Substitutions in a nanobody against a TerB family protein

The target is a TerB family tellurite resistance protein from Bacteroidales.

Target sequence: MKVNLNDYFKDFDGQPLRINNEPQIVGHIVAQCLFNGTSIRPSGNQQTDTDKKLRAYRLCMQIMDAEGEIDITAEDAVLIKEAVSGLTPGCYSQVVKLIER

Starting nanobody, numbered sequentially along the chain: EVQVVESGGGLVQPGGSLRLSCAASGFTSPFSDRLLAWYRQAPGNQHERVAIISSGGSADYRDSVKGRFTISRDNAKNTGYLQMNSLKSEDTAVYYCATPRGLRGFLRPDELYWGQGTQVTVSS

Predicted complex (target, then binder):
């Protein structure tokens, strides 16, 4: 599936969401969530968890290196949704909307 | 080949208006997927971003131009625009259209594709 993450998160009023007076790009936040992995739940299986870390890192790099749309698998979409599950309802839903169109 | 070409600059009196255009082509990604920015540089100064528009059409502006400048895009024509109203002498600069290479190092000058620029001169 193809997704474009080169858009701003929007605040409640529909304006670019600002943190420290800088508008926040969806792809930047998604990539950070994948890199840090704080919302990615371990399975309890060491091999599965190690493979998941590598997938998250590679997907993070793919997003950061993209000049436009990226082509992601259904498995990648699930990992992105998990990675961003700690965001606010508004930001989470905006990510899901871009992935699922 | 990547090409970013600005046009529409010129000499204008204070309080006047100009509309700049940016034709972008040669990218592997469609124009509609890209962020687009306008920068300016006056002699002796560094480049400064004046406006940016997301792929979805949301815009952000430098405080000194907010309310006077409007960035827009026409994805069907692969063209971006900067409408500049209520121009002041301090707006005199070369204006550049730019687009990020990717999200790594986002908006740093060395991470942008740049045009050659178009001169805007505001003088009585």

All structures and binding outcomes described here are computed predictions, not measurements.

Q: The first trial makes S58N/F106G, in CDR2 and CDR3 of the starting design. What happens?

A: Predicted binding is about the same, so the start remains the incumbent, the best design so far. Position 58 trades packing against the target's Tyr8 for a hydrogen bond to Asp7. Removing the Phe106 ring loses its contact with target Ile25, but the binder's Leu107 now lies against that residue and may compensate.

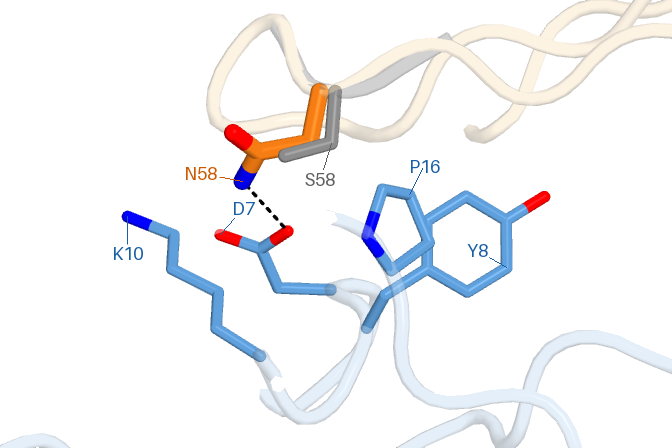
S58N is shown with the old side chain in gray, the new one in orange, and target Asp7, Tyr8, Lys10 and Pro16 in blue. Only one of the repeated predictions is pictured each time, with dashes for its possible hydrogen bonds; the description keeps to bonds found in a majority of the models.

Q: How does D33E/F106Y, in CDR1 and CDR3, fare?

A: It is a comparable predicted binder and is not kept. Glu33 loses the hydrogen bonds to target Asn4 and stays near the like charge of Glu69. Tyr106 rests against target His28 as well as Ile25. The separate effects could be small or could cancel.

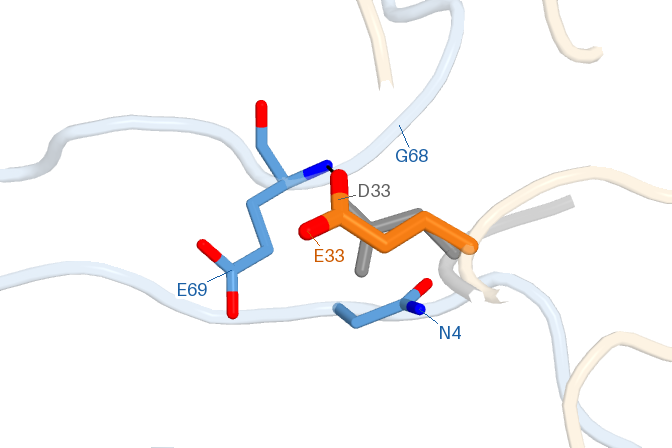
D33E is shown beside target Asn4, Gly68 and Glu69.

Q: What does S54G/S58G do in CDR2?

A: Predicted binding hardly moves, and the incumbent stays. The serines' packing against target Tyr8 fades, as does the hydrogen bond from Ser54 to Asp7. Possibly offsetting this, the binder's Ile52 meets Tyr8 and its Gly56 backbone bonds to Asp7.

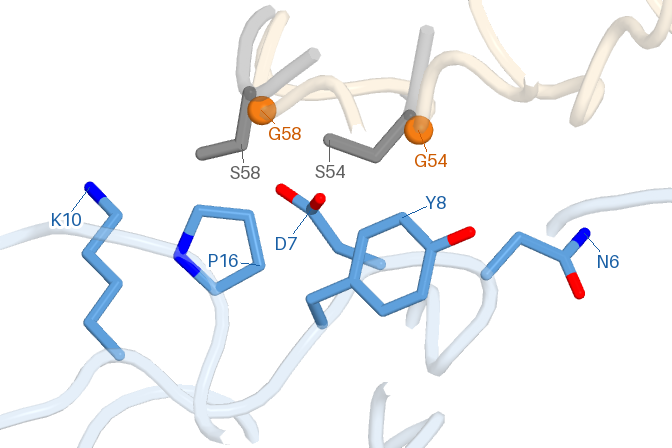
S54G/S58G is shown with target Asn6, Asp7, Tyr8, Lys10 and Pro16.

Q: What is the effect of R34Q in CDR1?

A: There is little change in predicted binding, and Arg34 is retained. Glutamine keeps the hydrogen bond to the backbone of target Glu67 but cannot form the salt bridge, which appears dispensable here.

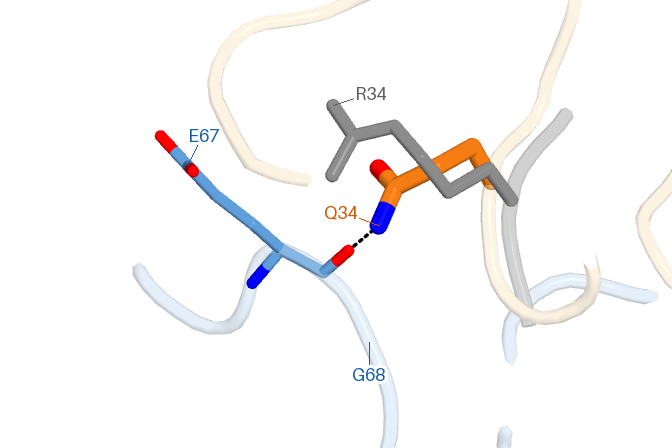
R34Q is shown near target Glu67 and Gly68.

Q: How does I52Y/S58V in CDR2 compare with the incumbent?

A: It is a poorer predicted binder and is dropped. Beforehand, Ile52 only grazes target Tyr8, while Ser58 lies against it. The variant cannot be placed reliably on the target, so contacts do not explain the loss, and neither substitution can be singled out.

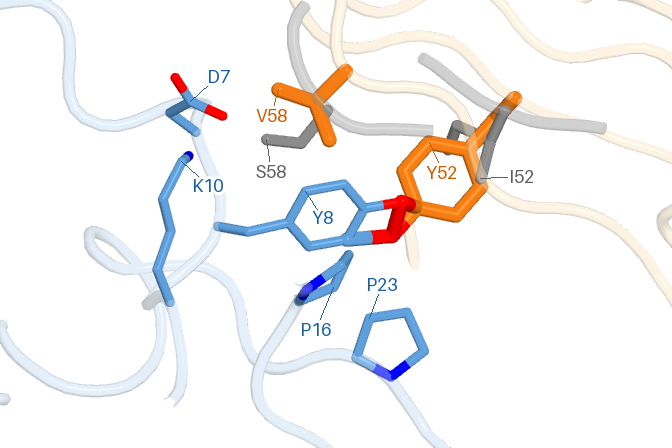
I52Y/S58V is shown with target Asp7, Tyr8, Lys10, Pro16 and Pro23.

Q: What follows from R101G in CDR3?

A: The prediction is essentially level, leaving the incumbent in place. Arginine and glycine both merely skim target Asp65, Ala66 and Glu67, suggesting that this charge adds little despite the acids nearby.

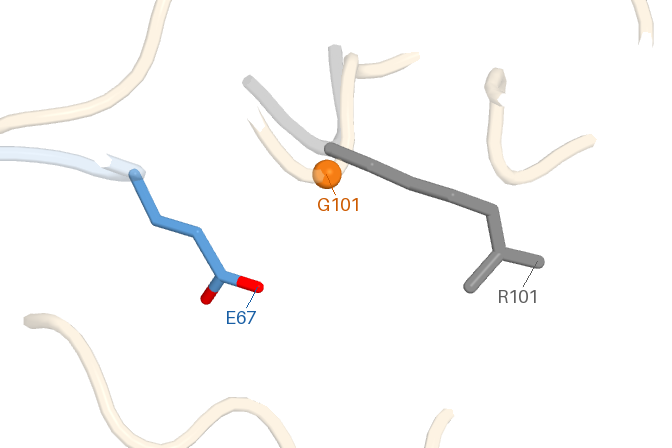
R101G is shown near target Glu67.

Q: What does S54D do in CDR2?

A: It is predicted to boost binding, and the variant becomes the incumbent. Asp54 still sits against target Asp7 and Tyr8, and adds a salt bridge to Lys10 and a hydrogen bond to the Tyr8 backbone. The binder's Ser55 takes over hydrogen bonding to Asp7. These gains plausibly outweigh placing a carboxylate near the negative Asp7.

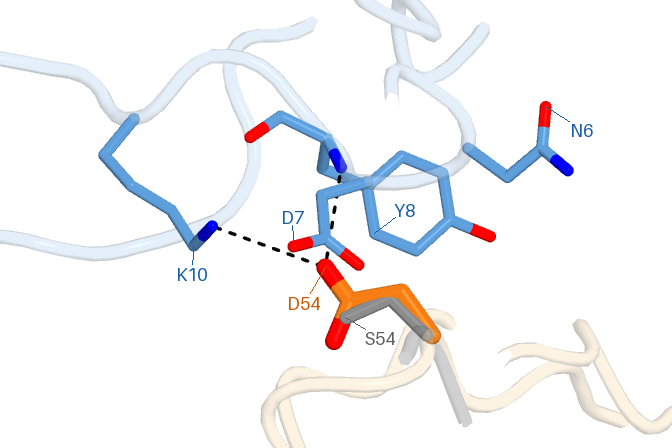
S54D is shown among target Asn6, Asp7, Tyr8 and Lys10.

Q: Starting from this incumbent, how does D54G fare?

A: The result is a poorer predicted binder, so Asp54 stays. Glycine gives up the links to target Lys10 and the Tyr8 backbone, and the binder's Ser55 loses its bonds to Asp7. Glycine was tolerated in place of serine in the earlier pair, so the cost probably reflects losing what aspartate adds.

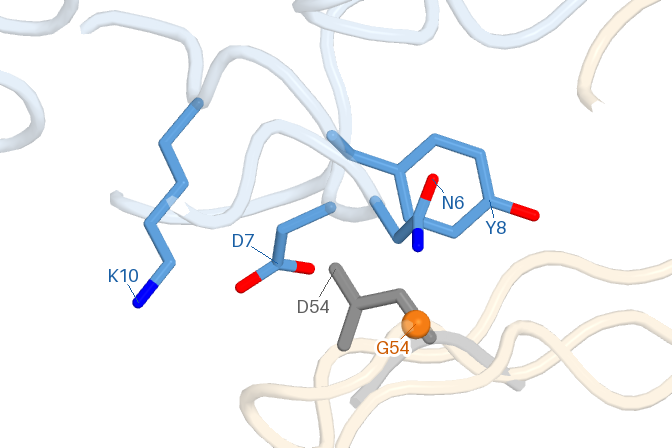
D54G is shown among target Asn6, Asp7, Tyr8 and Lys10.

Q: What happens with R104I in CDR3?

A: This substitution is predicted to diminish binding and is set aside. Arg104 lies along target Met64 and forms a salt bridge with Asp65, both in a helix. Isoleucine makes only a backbone hydrogen bond to Met64, so lost packing, lost charge pairing or both could be responsible.

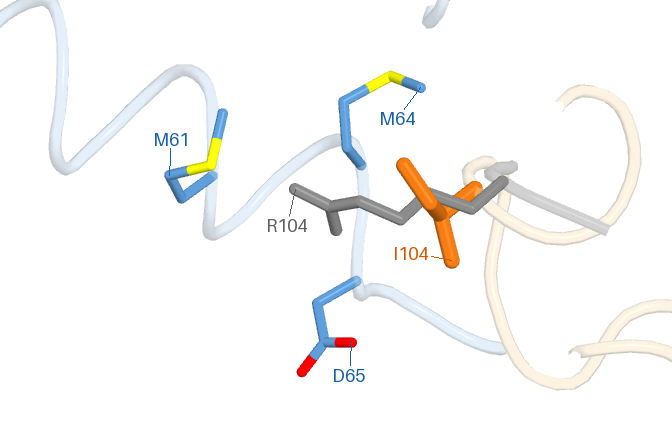
R104I is shown with target Met61, Met64 and Asp65.

Q: How does L112Y, further along CDR3, affect the design?

A: It gives a better predicted binder and is carried forward. Neither leucine nor tyrosine here touches the target consistently. A backbone hydrogen bond to target Met64 shifts from the binder's Leu103 to Arg104, hinting at a loop adjustment, but the contacts do not explain the gain.

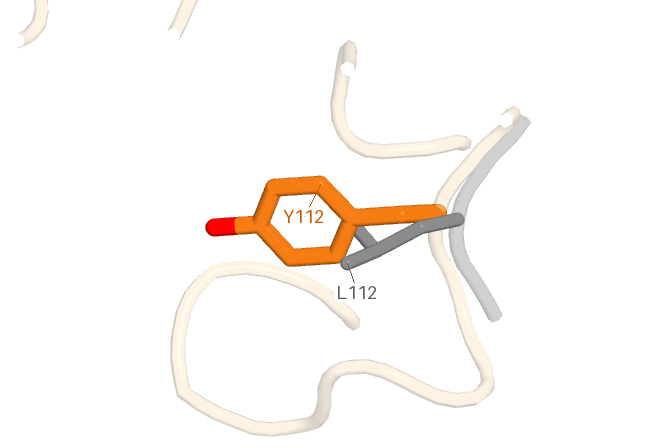
L112Y is shown with no target residue close enough to draw.

Q: With Tyr112 in place, what does R104L do?

A: It makes a far poorer predicted binder, and Arg104 stays. Leucine preserves both the packing and the backbone bond with target Met64, but loses the salt bridge to Asp65. The neighboring Leu103 also loses contact with target Asn6 and Ile63. Together with R104I, this suggests that a hydrophobic side chain cannot stand in for the charge pair.

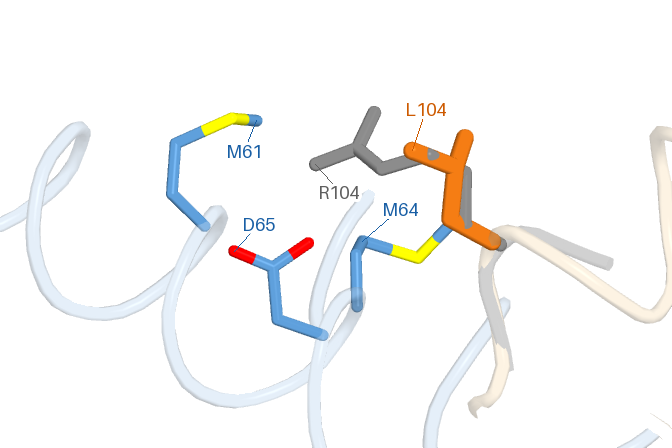
R104L is shown with target Met61, Met64 and Asp65.

Q: What comes of L35I in CDR1?

A: Predicted binding diminishes, so Leu35 is retained. Both isomers rest against target Asn6 and Ile25, although the binder's Ser55 loses its backbone bond to Asp7. Branching closer to the backbone may fit less well, but the contacts offer no clear cause.

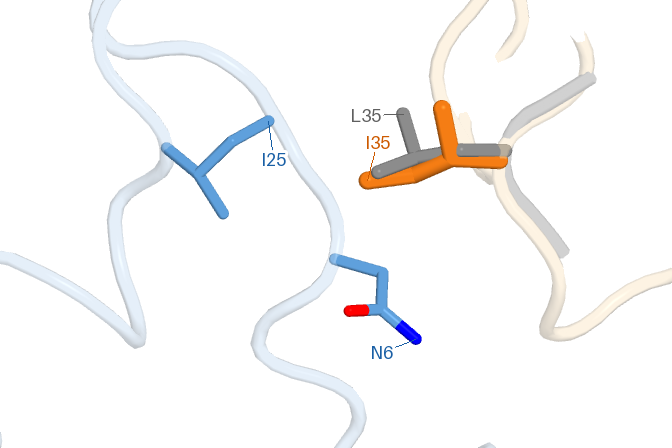
L35I is shown beside target Asn6 and Ile25.

Q: How does F106Y alone fare in the present incumbent?

A: It is predicted to boost binding greatly and is kept. The ring still lies against target Ile25 and His28 and now meets Tyr8, while hydrogen bonds form to Tyr8 and Glu22. Tyrosine seems to suit a hydrophobic patch with polar partners for its hydroxyl at the edge. Those bonds were absent in the neutral D33E/F106Y trial, so the benefit apparently depends on the rest of the binder.

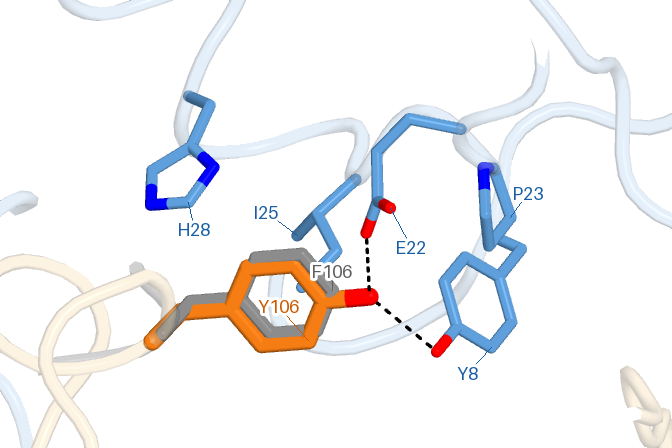
F106Y is shown with target Tyr8, Glu22, Pro23, Ile25 and His28.

Q: What is the effect of D54V in CDR2?

A: Predicted binding diminishes sharply, and the incumbent stands. Valine still contacts target Asp7 and Tyr8, but can neither pair with Lys10 nor bond to the Tyr8 backbone through its side chain. As with glycine, the likely cost is losing these polar interactions, even though the like charge beside Asp7 is gone.

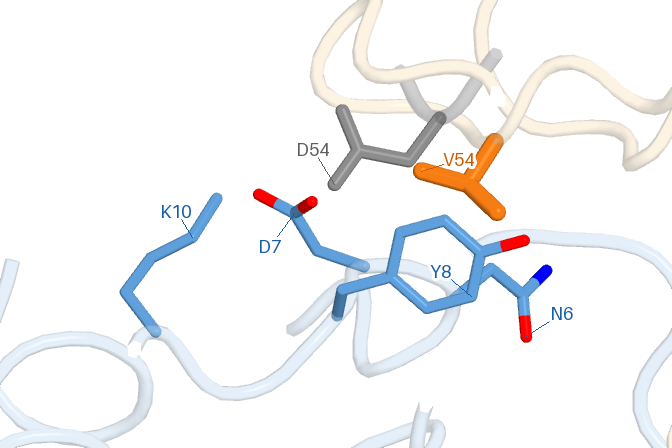
D54V is shown among target Asn6, Asp7, Tyr8 and Lys10.

Q: What does S29R do in CDR1?

A: The variant is a poorer predicted binder and is discarded. Ser29 nestles against target Glu67 and bonds to its backbone. Arginine bonds to the Glu69 backbone instead and forms no salt bridge. A small, close-fitting residue seems more useful here than a charge opposite to that of the acidic loop.

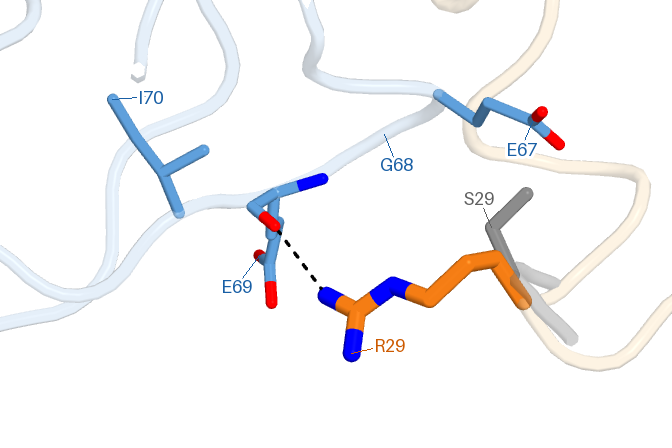
S29R is shown near target Glu67, Gly68, Glu69 and Ile70.

Q: How does L103I/L107F in CDR3 compare with the incumbent?

A: It is a better predicted binder and becomes the incumbent. Ile103 keeps leucine's packing against target Asn6, Ile25, Gly27, Ile63 and Met64 and extends it to His28, while losing backbone bonds to His28 and Ala66. Where Leu107 only brushed target Glu22, Phe107 lies against His28, a contact that Tyr106 gives up. Improved packing around that histidine may be the reason, but neither substitution is tested alone.

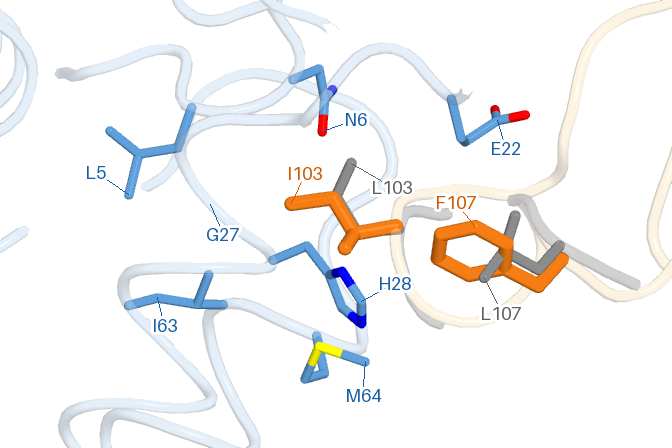
L103I/L107F is shown with target residues including Asn6, Glu22, Gly27, His28, Ile63 and Met64.

The best design overall carries S54D/L103I/F106Y/L107F/L112Y. It is a far better predicted binder than the start, and its interface is modelled with confidence.

Final sequence: EVQVVESGGGLVQPGGSLRLSCAASGFTSPFSDRLLAWYRQAPGNQHERVAIIDSGGSADYRDSVKGRFTISRDNAKNTGYLQMNSLKSEDTAVYYCATPRGIRGYFRPDEYYWGQGTQVTVSS

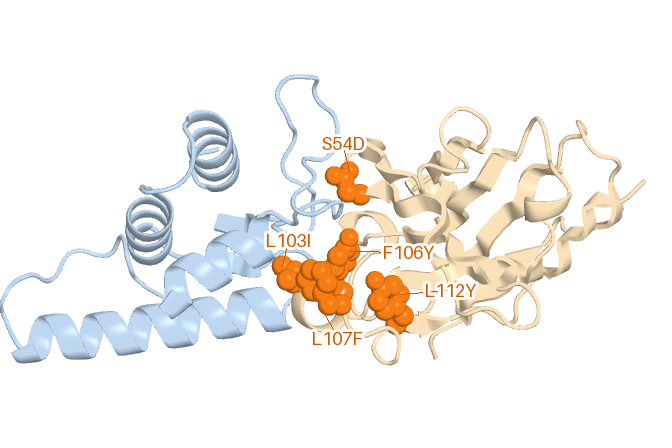
The final complex is shown with the target in pale blue, the binder in pale orange, and the side chains that differ from the start as orange spheres.

For this target, the predictions favor well-placed polar side chains at binder positions 54, 104 and 106. Aspartate at 54 pairs with target Lys10 and bonds to the Tyr8 backbone. Arginine at 104 lies along target Met64 and pairs with Asp65. Tyrosine at 106 covers target Ile25 and appears to help when its hydroxyl can reach Tyr8 and Glu22.

Around these, the predictions favor hydrophobic packing in CDR3, with Ile103 and Phe107 as a pair near target His28. They also prefer leucine to isoleucine at 35, a small polar serine at 29, and tyrosine at 112, although the last has no steady target contact.

They disfavor aliphatic replacements for Arg104, glycine or valine in place of Asp54, arginine at 29, and the I52Y/S58V combination. The charges at binder positions 34 and 101 can each be removed with little predicted effect, so the value of a charge seems to depend on exactly where it sits.